Side-chain swaps in an antibody Fv modelled against a Croceicoccus thioesterase domain

The binder, an antibody Fv, covers a surface of strands and adjoining loops on a thioesterase domain-containing protein from Croceicoccus. The patch is rich in charged side chains of both signs, with hydrophobic ones among them. All structures and binding outcomes here come from computational prediction, and none has been measured.

Target sequence: MTWTIGAADHFVGSVLGRLFVRAESDGCARVRLEPLEHHRNVNGVYHGGAILSLIDSAIFPATMLLTGKTDLNVATIDLQTQFVAPGDLDRPLDALVTLTRETGRMTFTRGVVVQDDDVVASFTALQRKIAG

Starting binder: VH: DVQLQESGPSLVKPSQTLSLTCSVTGDSVSKGWWSWIRKFPGNRLEYMGYVSFLGGISYNPSLKSRISITRDTSKNQYYLDLNSVTTEDTATYYCANPPRGYWGQGTLVTVSA VL: DIVLTQSPATLSVTPGNSVSLSCRASQSVGFSLHWYQQKSHESPRLLIKYRKTRSSGIPSRFSGSGSGTDFTLSINSVETEDFGMYFCQQDGGETYTFGGGTKLEIK

This is the structural model for those sequences.
């Protein structure tokens, strides 16, 4: 499934560009970020802020796909990320998001950011469901 | 050196299940993206599905009701089961890790009465 | 499914000349388009990944370009070893698909 999040002049559209989202049958979703030149940091690799923005932006559509709930609205309460290796801009970044648990009020997610199978970052996150 | 080797029957009767094994040496099936791809007579390639290093599964929707891809990390193997085959399933079957450029040599499976 | 249409179906070229092979997607695949070569009785060989990045060991005469729906594989100064089938493949959609192929043959 190809998914564009937000309008072109909103944060996600202007900073990250288009995101591509797909689900896998075992509770993992893949959210792909394609490189843009402004994702490059001073050392010539993906900016850490771009990686963080991908993770934060990926959790919501990933959670919708993994739960099947199109009316689910959440707010990120906690996001912890470990930067494991630099990401090269010749390849996209894939956030592989796993739903660890869904409760009545919360979703717990975790995953990795990879290029193919080279790990760039790992993360855990917590969201609170928002009445809609 | 990474090597992928397909094994299984070369002849399967209609309505039976086609079962293939991919044996991997030199790398671990617990890492990467492990796929089945087939080539029909006439050079048409079809991506059948994969199992990921996280155990995630994706199937071609045209095969969804008939296909199963599984892995056994202790044997370093992954498997294809295709149920209810017809003569239209006659093809050369490849196991592959496409992002790494790893492909098996392919095995011709003929479906015939 | 995203249909990849390759053109031309057959391309005849004299060795030493340059050629371009086209792959058009029925909907955007972003950068997620890859090129393979397959010679008779061989497995596919990855040439270009993510529209433009040469796979390890691929000669510099192969290059790729494009994004979204329109992609090109270019072969500068074709050599006799380059003749065979070329396929594009996408992994940007829900289902991964291959193009129908272009046969590159000697003129």
């Amino acid at each position: 499934m190809t998914w564009t999040i937000g309008a072109a002049d909103h944060f996600v559209g202007s900073v990250l560009g288009r995101l591509f989202v797909r689900a896998e049958s075992d509770g993992c979703a893949r959210v792909r970020l394609e490189p843009l030149e402004h994702h490059r940091n001073v050392n010539g690799v993906y900016h850490g802020g771009a990686i963080l923005s991908l993770i934060d932006s990926a959790i919501f559509p990933a959670t919708m796909l993994l739960t099947g709930k199109t009316d689910l609205n959440v707010a990120t309460i906690d996001l912890q990320t470990q930067f494991v290796a630099p990401g090269d801009l010749d390849r996209p970044l894939d956030a592989l998001v796993t739903l660890t648990r869904e409760t009545g009020r919360m979703t717990f997610t975790r995953g990795v950011v990879v290029q193919d199978d080279d790990v760039v970052a790992s993360f855990t996150a917590l969201q609170r469901k928002i009445a809609g | 050196d990474v090597q992928l080797q397909e094994s299984g029957p070369s002849l399967v009767k209609p309505s039976q299940t086609l079962s293939l094994t991919c044996s991997v040496t030199g790398d671990s099936v617990s890492k990467g993206w492990w796929s089945w791809i087939r080539k029909f007579p006439g050079n048409r390639l079809e991506y059948m599905g994969y199992v990921s290093f996280l155990g995630g599964i994706s199937y071609n929707p045209s095969l969804k009701s008939r296909i199963s891809i599984t892995r056994d990390t202790s044997k370093n193997q992954y498997y294809l089961d295709l149920n209810s085959v017809t003569t239209e399933d006659t093809a050369t079957y490849y196991c592959a890790n496409p992002p790494r450029g790893y492909w098996g040599q392919g095995t011709l499976v003929t479906v015939s009465a | 499914d995203i249909v990849l249409t390759q053109s031309p179906a057959t391309l005849s070229v004299t060795p030493g000349n340059s050629v371009s092979l086209s792959c058009r997607a029925s909907q955007s695949v972003g950068f997620s388009l890859h090129w393979y070569q397959q010679k008779s009785h061989e497995s596919p060989r990855l040439l270009i990944k993510y529209r433009k990045t040469r796979s390890s060991g691929i000669p510099s005469r192969f290059s790729g370009s494009g994004s979204g729906t329109d992609f090109t594989l270019s072969i500068n100064s074709v050599e006799t070893e380059d003749f065979g089938m070329y396929f594009c493949q996408q992994d940007g959609g829900e289902t991964y698909t291959f193009g129908g192929g272009t046969k590159l043959e000697i003129k």

Numbering runs sequentially along each chain. Binder residues carry the prefix VH or VL, and unprefixed residues belong to the target. Each mutant is compared with its parent, the best design up to that point.

(1) VL G30H + VL F31W is predicted to be a strongly affinity-reducing change. In the parent's CDR-L1, VL G30 grazes F20 and E34, while VL F31 lies against E34 and P35 and makes a backbone hydrogen bond to E34. The mutant cannot be placed reliably. Enlarging both neighbours may crowd the loop, but their effects are not separable. The parent is kept.

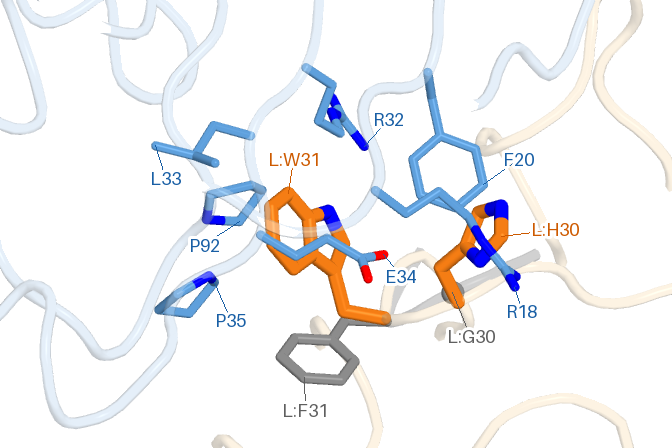
VL G30H + VL F31W overlaid on the parent's pose near F20, E34 and P35, with old side chains gray, new ones orange and target residues blue. These views use one predicted model apiece and draw its polar contacts as dashes; a bond that most other predictions lack is treated as absent in the text.

(2) The sequence containing VH I57T + VH R100K + VL S32R + VL E94I is predicted to bind much more loosely and is dropped. In the parent, VH I57 pairs its backbone with S25, VH R100 forms salt bridges with D117 and D118, VL S32 hydrogen-bonds to R32, and VL E94 contacts M1 and R22. No dependable complex emerges. Placing arginine opposite R32 is one plausible liability.

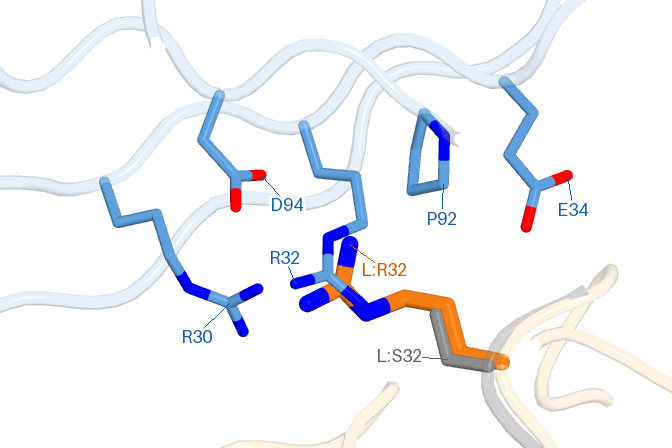
VL S32R overlaid on the parent's pose near target R30, R32 and E34.

(3) With VH Y50K + VH R100L, the binder is expected to bind far more weakly than the parent, which stays. VH Y50 in CDR-H2 both packs against and hydrogen-bonds to R22 and E24. Lysine lacks its ring and could repel R22, while leucine cannot replace the salt bridges of VH R100 in CDR-H3. These are inferences, since the mutant's position is unresolved.

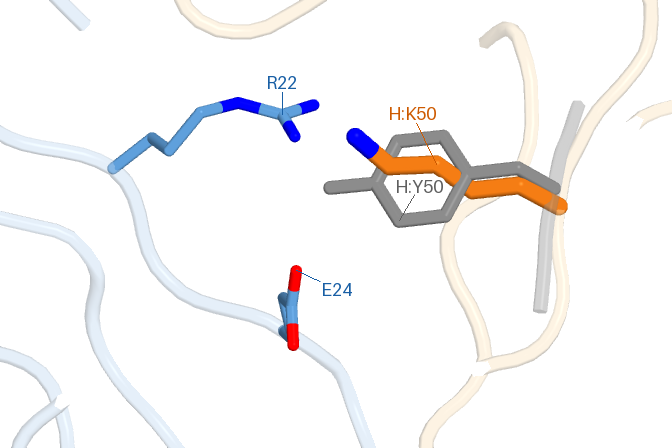
VH Y50K overlaid on the parent's pose beside R22 and E24.

(4) Against the target, VL S32G + VL G93D is predicted to perform worse than the parent and is discarded. Glycine removes the hydroxyl that bonds to R32, and the new CDR-L3 aspartate only brushes T2 and R22. VL D91 and VL G92 gain backbone hydrogen bonds to R22 and T2, respectively. However, VH Y50 and VH S58 lose their bonds to R22, and VH Y50 its packing on E24, which probably contributes to a net loss.

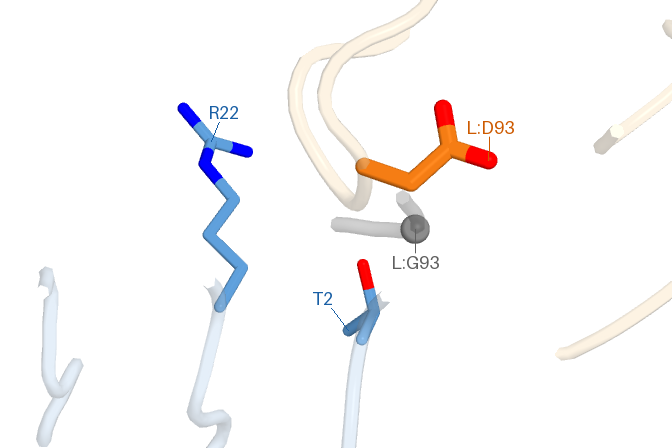
VL G93D beside T2 and R22.

(5) Next is VH S58D + VL G30S, modelled as a far looser binder than the parent. VH S58 hydrogen-bonds to R22, so aspartate might seem a natural partner, although acidic E24 is also close. Serine adds little bulk at VL 30. The mutant has no trustworthy binding mode, and the parent's contacts do not explain why. Neither swap is retained.

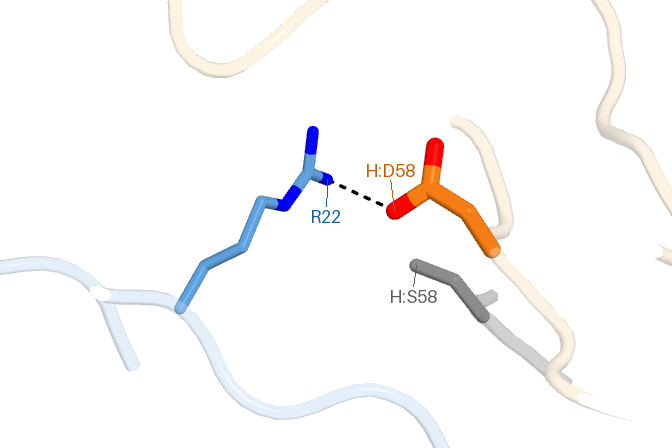
VH S58D beside R22.

(6) VH G56Y + VL G30I is computed to reduce affinity sharply and is rejected. Both glycines sit at the margin of contact, VH G56 by E24 and VL G30 by F20 and E34. No convincing pose is found. Glycine allows backbone angles that other residues disfavor, so a bulky ring or a branched side chain may distort these loops.

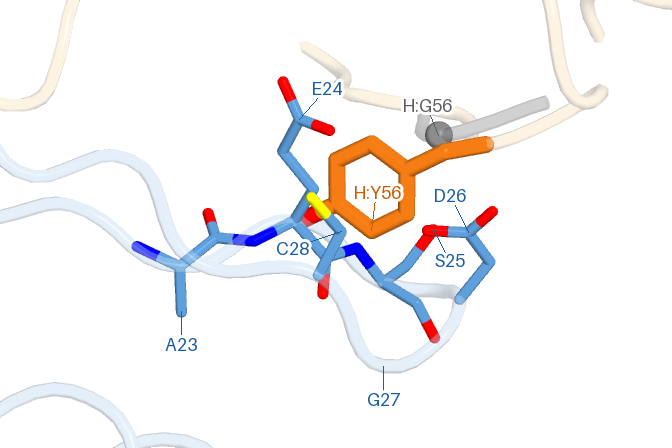
VH G56Y overlaid on the parent's pose near E24, S25 and D26.

(7) The sequence carrying VH I57L + VL Y50N is predicted to bind much less tightly, and the parent stands. VH I57 bonds to S25 through its backbone, which leucine could in principle also do. VL Y50 in CDR-L2 rests against R91, P92 and D116 and hydrogen-bonds to D116, a span too long for asparagine. That loss is the likelier cause, although the mutant's placement is uncertain.

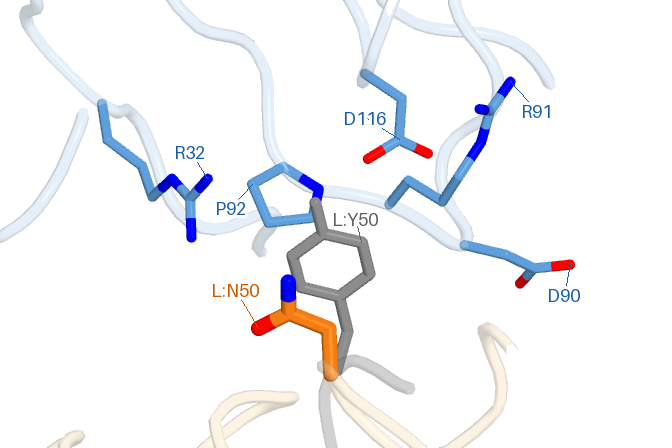
VL Y50N near R91, P92 and D116.

(8) With VH I57Y + VL E94L, modelled binding is far weaker than the parent's, so both swaps are dropped. Tyrosine adds bulk beside S25, and leucine in CDR-L3 removes the carboxylate that bonds to the M1 backbone. The complex is unresolved. As in mutant 2, VH 57 changes while VL 94 turns hydrophobic, so neither position can be singled out.

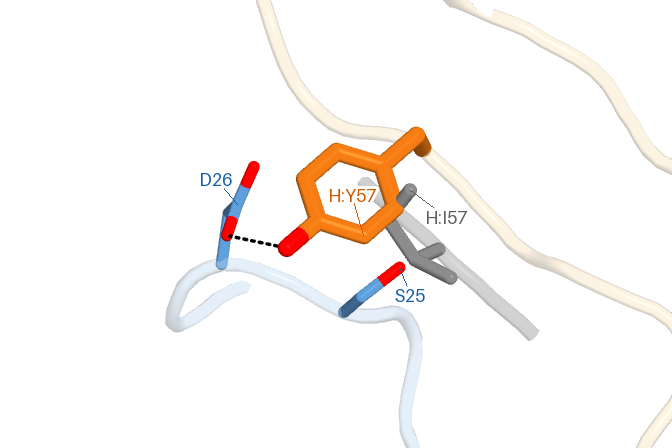
VH I57Y beside S25 and D26.

(9) VH W33F + VL F31M is predicted to outperform the parent. In CDR-H1, the smaller ring at VH 33 packs against D117 instead of L96. VL M31 keeps the contacts with E34 and P35 and also reaches P92, perhaps because methionine is flexible. VH F53 gains packing on V119 and VH N97 a hydrogen bond to D117, while VL D91 loses its backbone bond to R30. The credit is shared, and this mutant becomes the parent.

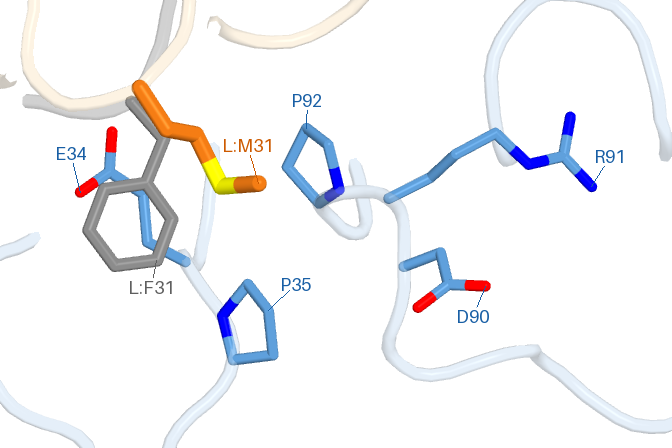
VL F31M among E34, P35, R91 and P92.

(10) The pair VH G32K + VL Y50T gives a much looser predicted binder and is set aside. The lysine packs against D117 without forming a salt bridge. Threonine merely skims D90, R91 and P92, giving up the tyrosine's packing and its bond to D116, and VL K49 comes close to the like-charged R91. Together with mutant 7, this suggests that a short polar residue cannot replace VL Y50.

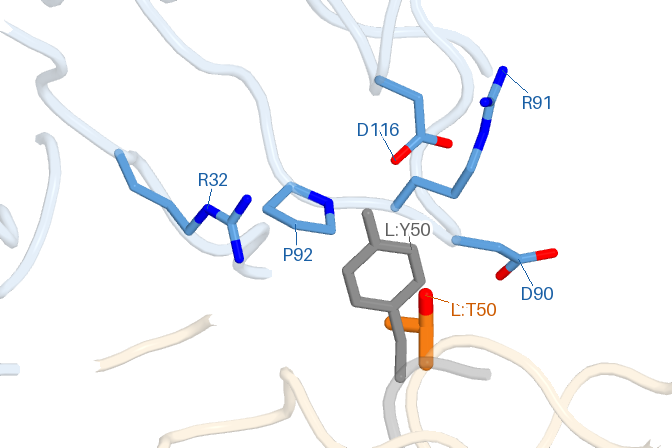
VL Y50T near D90, R91, P92 and D116.

(11) VH F33G + VL G30E + VL D91S + VL G92D is a strongly affinity-reducing change in the prediction and is not adopted. It removes the VH ring that lies against D117 and the VL D91 salt bridge to R32. It also puts a glutamate near E34 and an aspartate near T2 and F20. Without a reliable pose, lost contacts cannot be distinguished from charge repulsion.

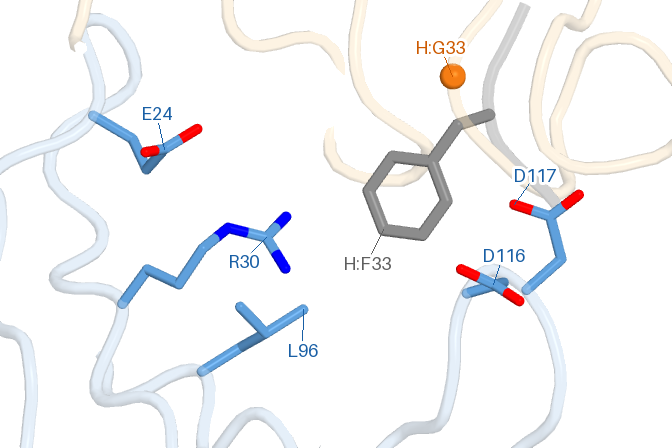
VH F33G near L96, D116 and D117.

(12) The sequence containing VH Y50H + VH L54I + VH P99E + VL D91S is expected to bind far more loosely, leaving the parent in place. VH Y50 now hydrogen-bonds to E24 and R30, which the shorter histidine may not reach. VH L54 only grazes L96 and V112. Glutamate at VH 99 would face acidic D116, and serine again forfeits the R32 salt bridge. No credible complex is obtained to test these explanations.

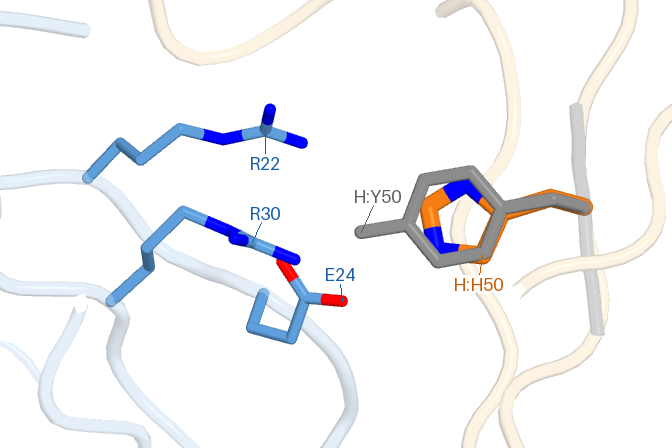
VH Y50H overlaid on the parent's pose near R22, E24 and R30.

(13) With VH S58N + VH P99N, predicted binding is stronger than the parent's. VH N58 hydrogen-bonds to the E24 backbone, whereas serine bonded to R22. VH N99 keeps the proline's packing on D116 and adds packing and a hydrogen bond to D117, against which VH F33 no longer packs. Neutral amides may suit these sites because they donate hydrogen bonds without adding negative charge, unlike the acids in mutants 5 and 12. Both swaps are carried forward.

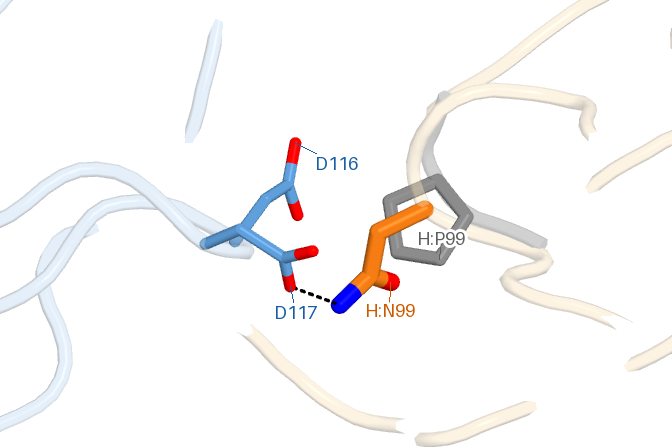
VH P99N beside D116 and D117.

(14) Against the target, VH I57V + VL T53L is predicted to perform about on par with the parent. Valine, like isoleucine in this parent, makes only glancing contact with E24, S25 and D26. The CDR-L2 leucine packs against D90, which threonine scarcely reached, and VL G93 gains a backbone bond to R22. These additions bring no clear benefit, and the parent is unchanged.

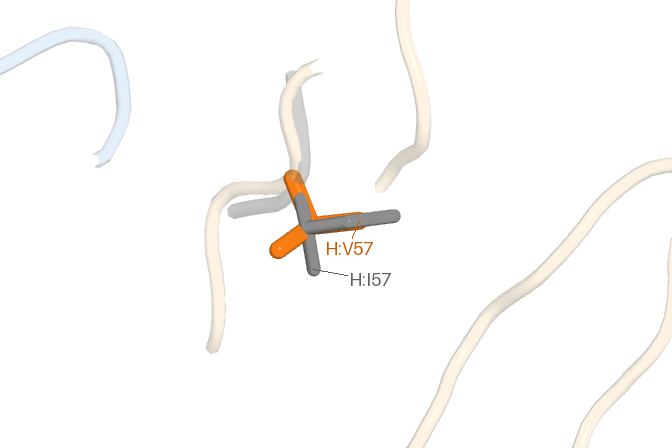
VH I57V, with no target residue near enough to be drawn.

(15) The combination VH S52H + VH F53L + VL G30R + VL Y96H yields a tighter predicted binder and becomes the parent. VH S52 had no stable contact, but histidine hydrogen-bonds to E24 and packs against C28 and L96. VL R30 lies along F20 and E34 and forms a salt bridge with E34, so a large residue can fit here. VL H96 preserves the bond to R22, and VH Y50 regains one. These gains appear to outweigh the packing on V114 and V119 that VH L53 surrenders and the bonds lost by VH N58 and VL M31. No single swap can be credited.

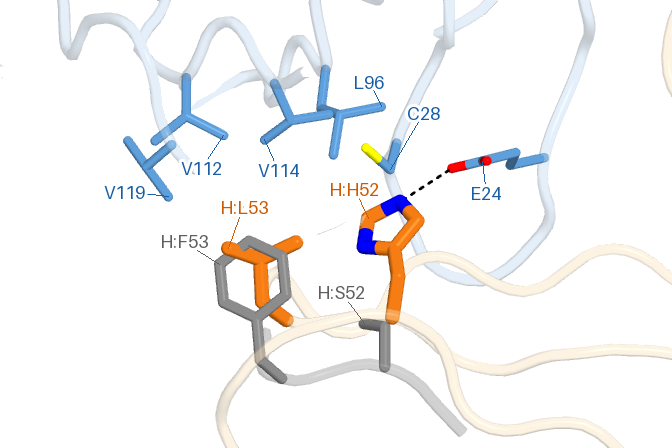
VH F53L + VH S52H near E24, C28, L96, V114 and V119.

(16) VH F33Y + VH N99P is predicted to reduce affinity and is not kept. Tyrosine retains the packing on D116 and the backbone bond to D117 but loses the phenylalanine's packing on R30 and L96. Proline, which has no hydrogen-bond donor, keeps only the D116 contact, and VH Y50 loses its bond to R30. The result is consistent with a contribution from VH N99 in mutant 13, though neither mutant isolates it.

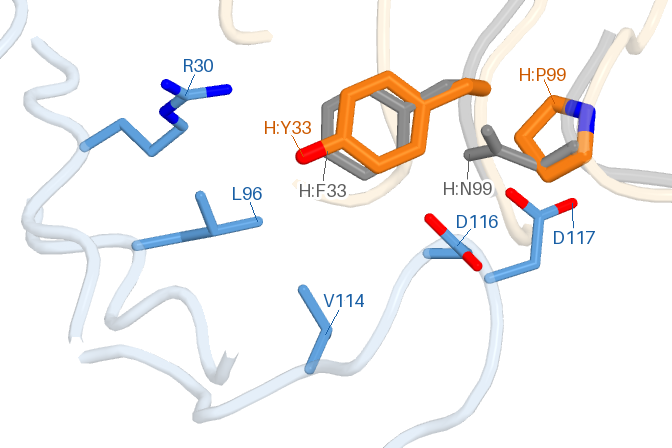
VH F33Y + VH N99P near R30, L96, D116 and D117.

The best design overall is mutant 15, which also carries the swaps of mutants 9 and 13. It has a confidently modelled interface and is predicted to bind far better than the starting Fv.

Final binder: VH: DVQLQESGPSLVKPSQTLSLTCSVTGDSVSKGFWSWIRKFPGNRLEYMGYVHLLGGINYNPSLKSRISITRDTSKNQYYLDLNSVTTEDTATYYCANPNRGYWGQGTLVTVSA VL: DIVLTQSPATLSVTPGNSVSLSCRASQSVRMSLHWYQQKSHESPRLLIKYRKTRSSGIPSRFSGSGSGTDFTLSINSVETEDFGMYFCQQDGGETHTFGGGTKLEIK

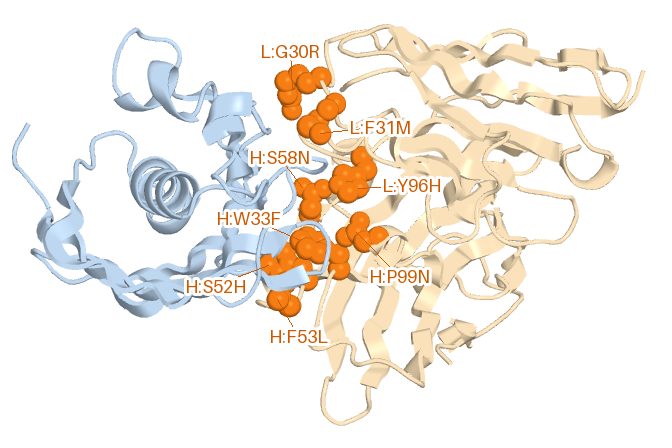
The whole final complex, with the target pale blue, the binder pale orange and side chains that differ from the start as orange spheres.

The predictions favor a binder that complements each charged region of this target. At D116 and D117, they favor hydrogen-bond donors and a positive charge (VH N97, VH N99 and VH R100), with phenylalanine at VH 33 spanning R30, L96 and D116. Around R22, E24 and R30, they favor polar rings (VH Y50, VH H52 and VL H96), supported by CDR-L3 backbone bonds to R22. Target R32 is met by acidic VL D91 and the hydroxyl of VL S32, and E34 by basic VL R30. The R91 and P92 loop takes the long aromatic VL Y50 and the flexible VL M31, while hydrophobic VH L54 covers L96, T98 and V112.

The predictions disfavor replacing either tyrosine at position 50, removing the charges of VH R100, VL D91 or VL E94, and setting like charges against D116, E34 or R32. Because every mutant combines swaps, these preferences remain inferences for any single position.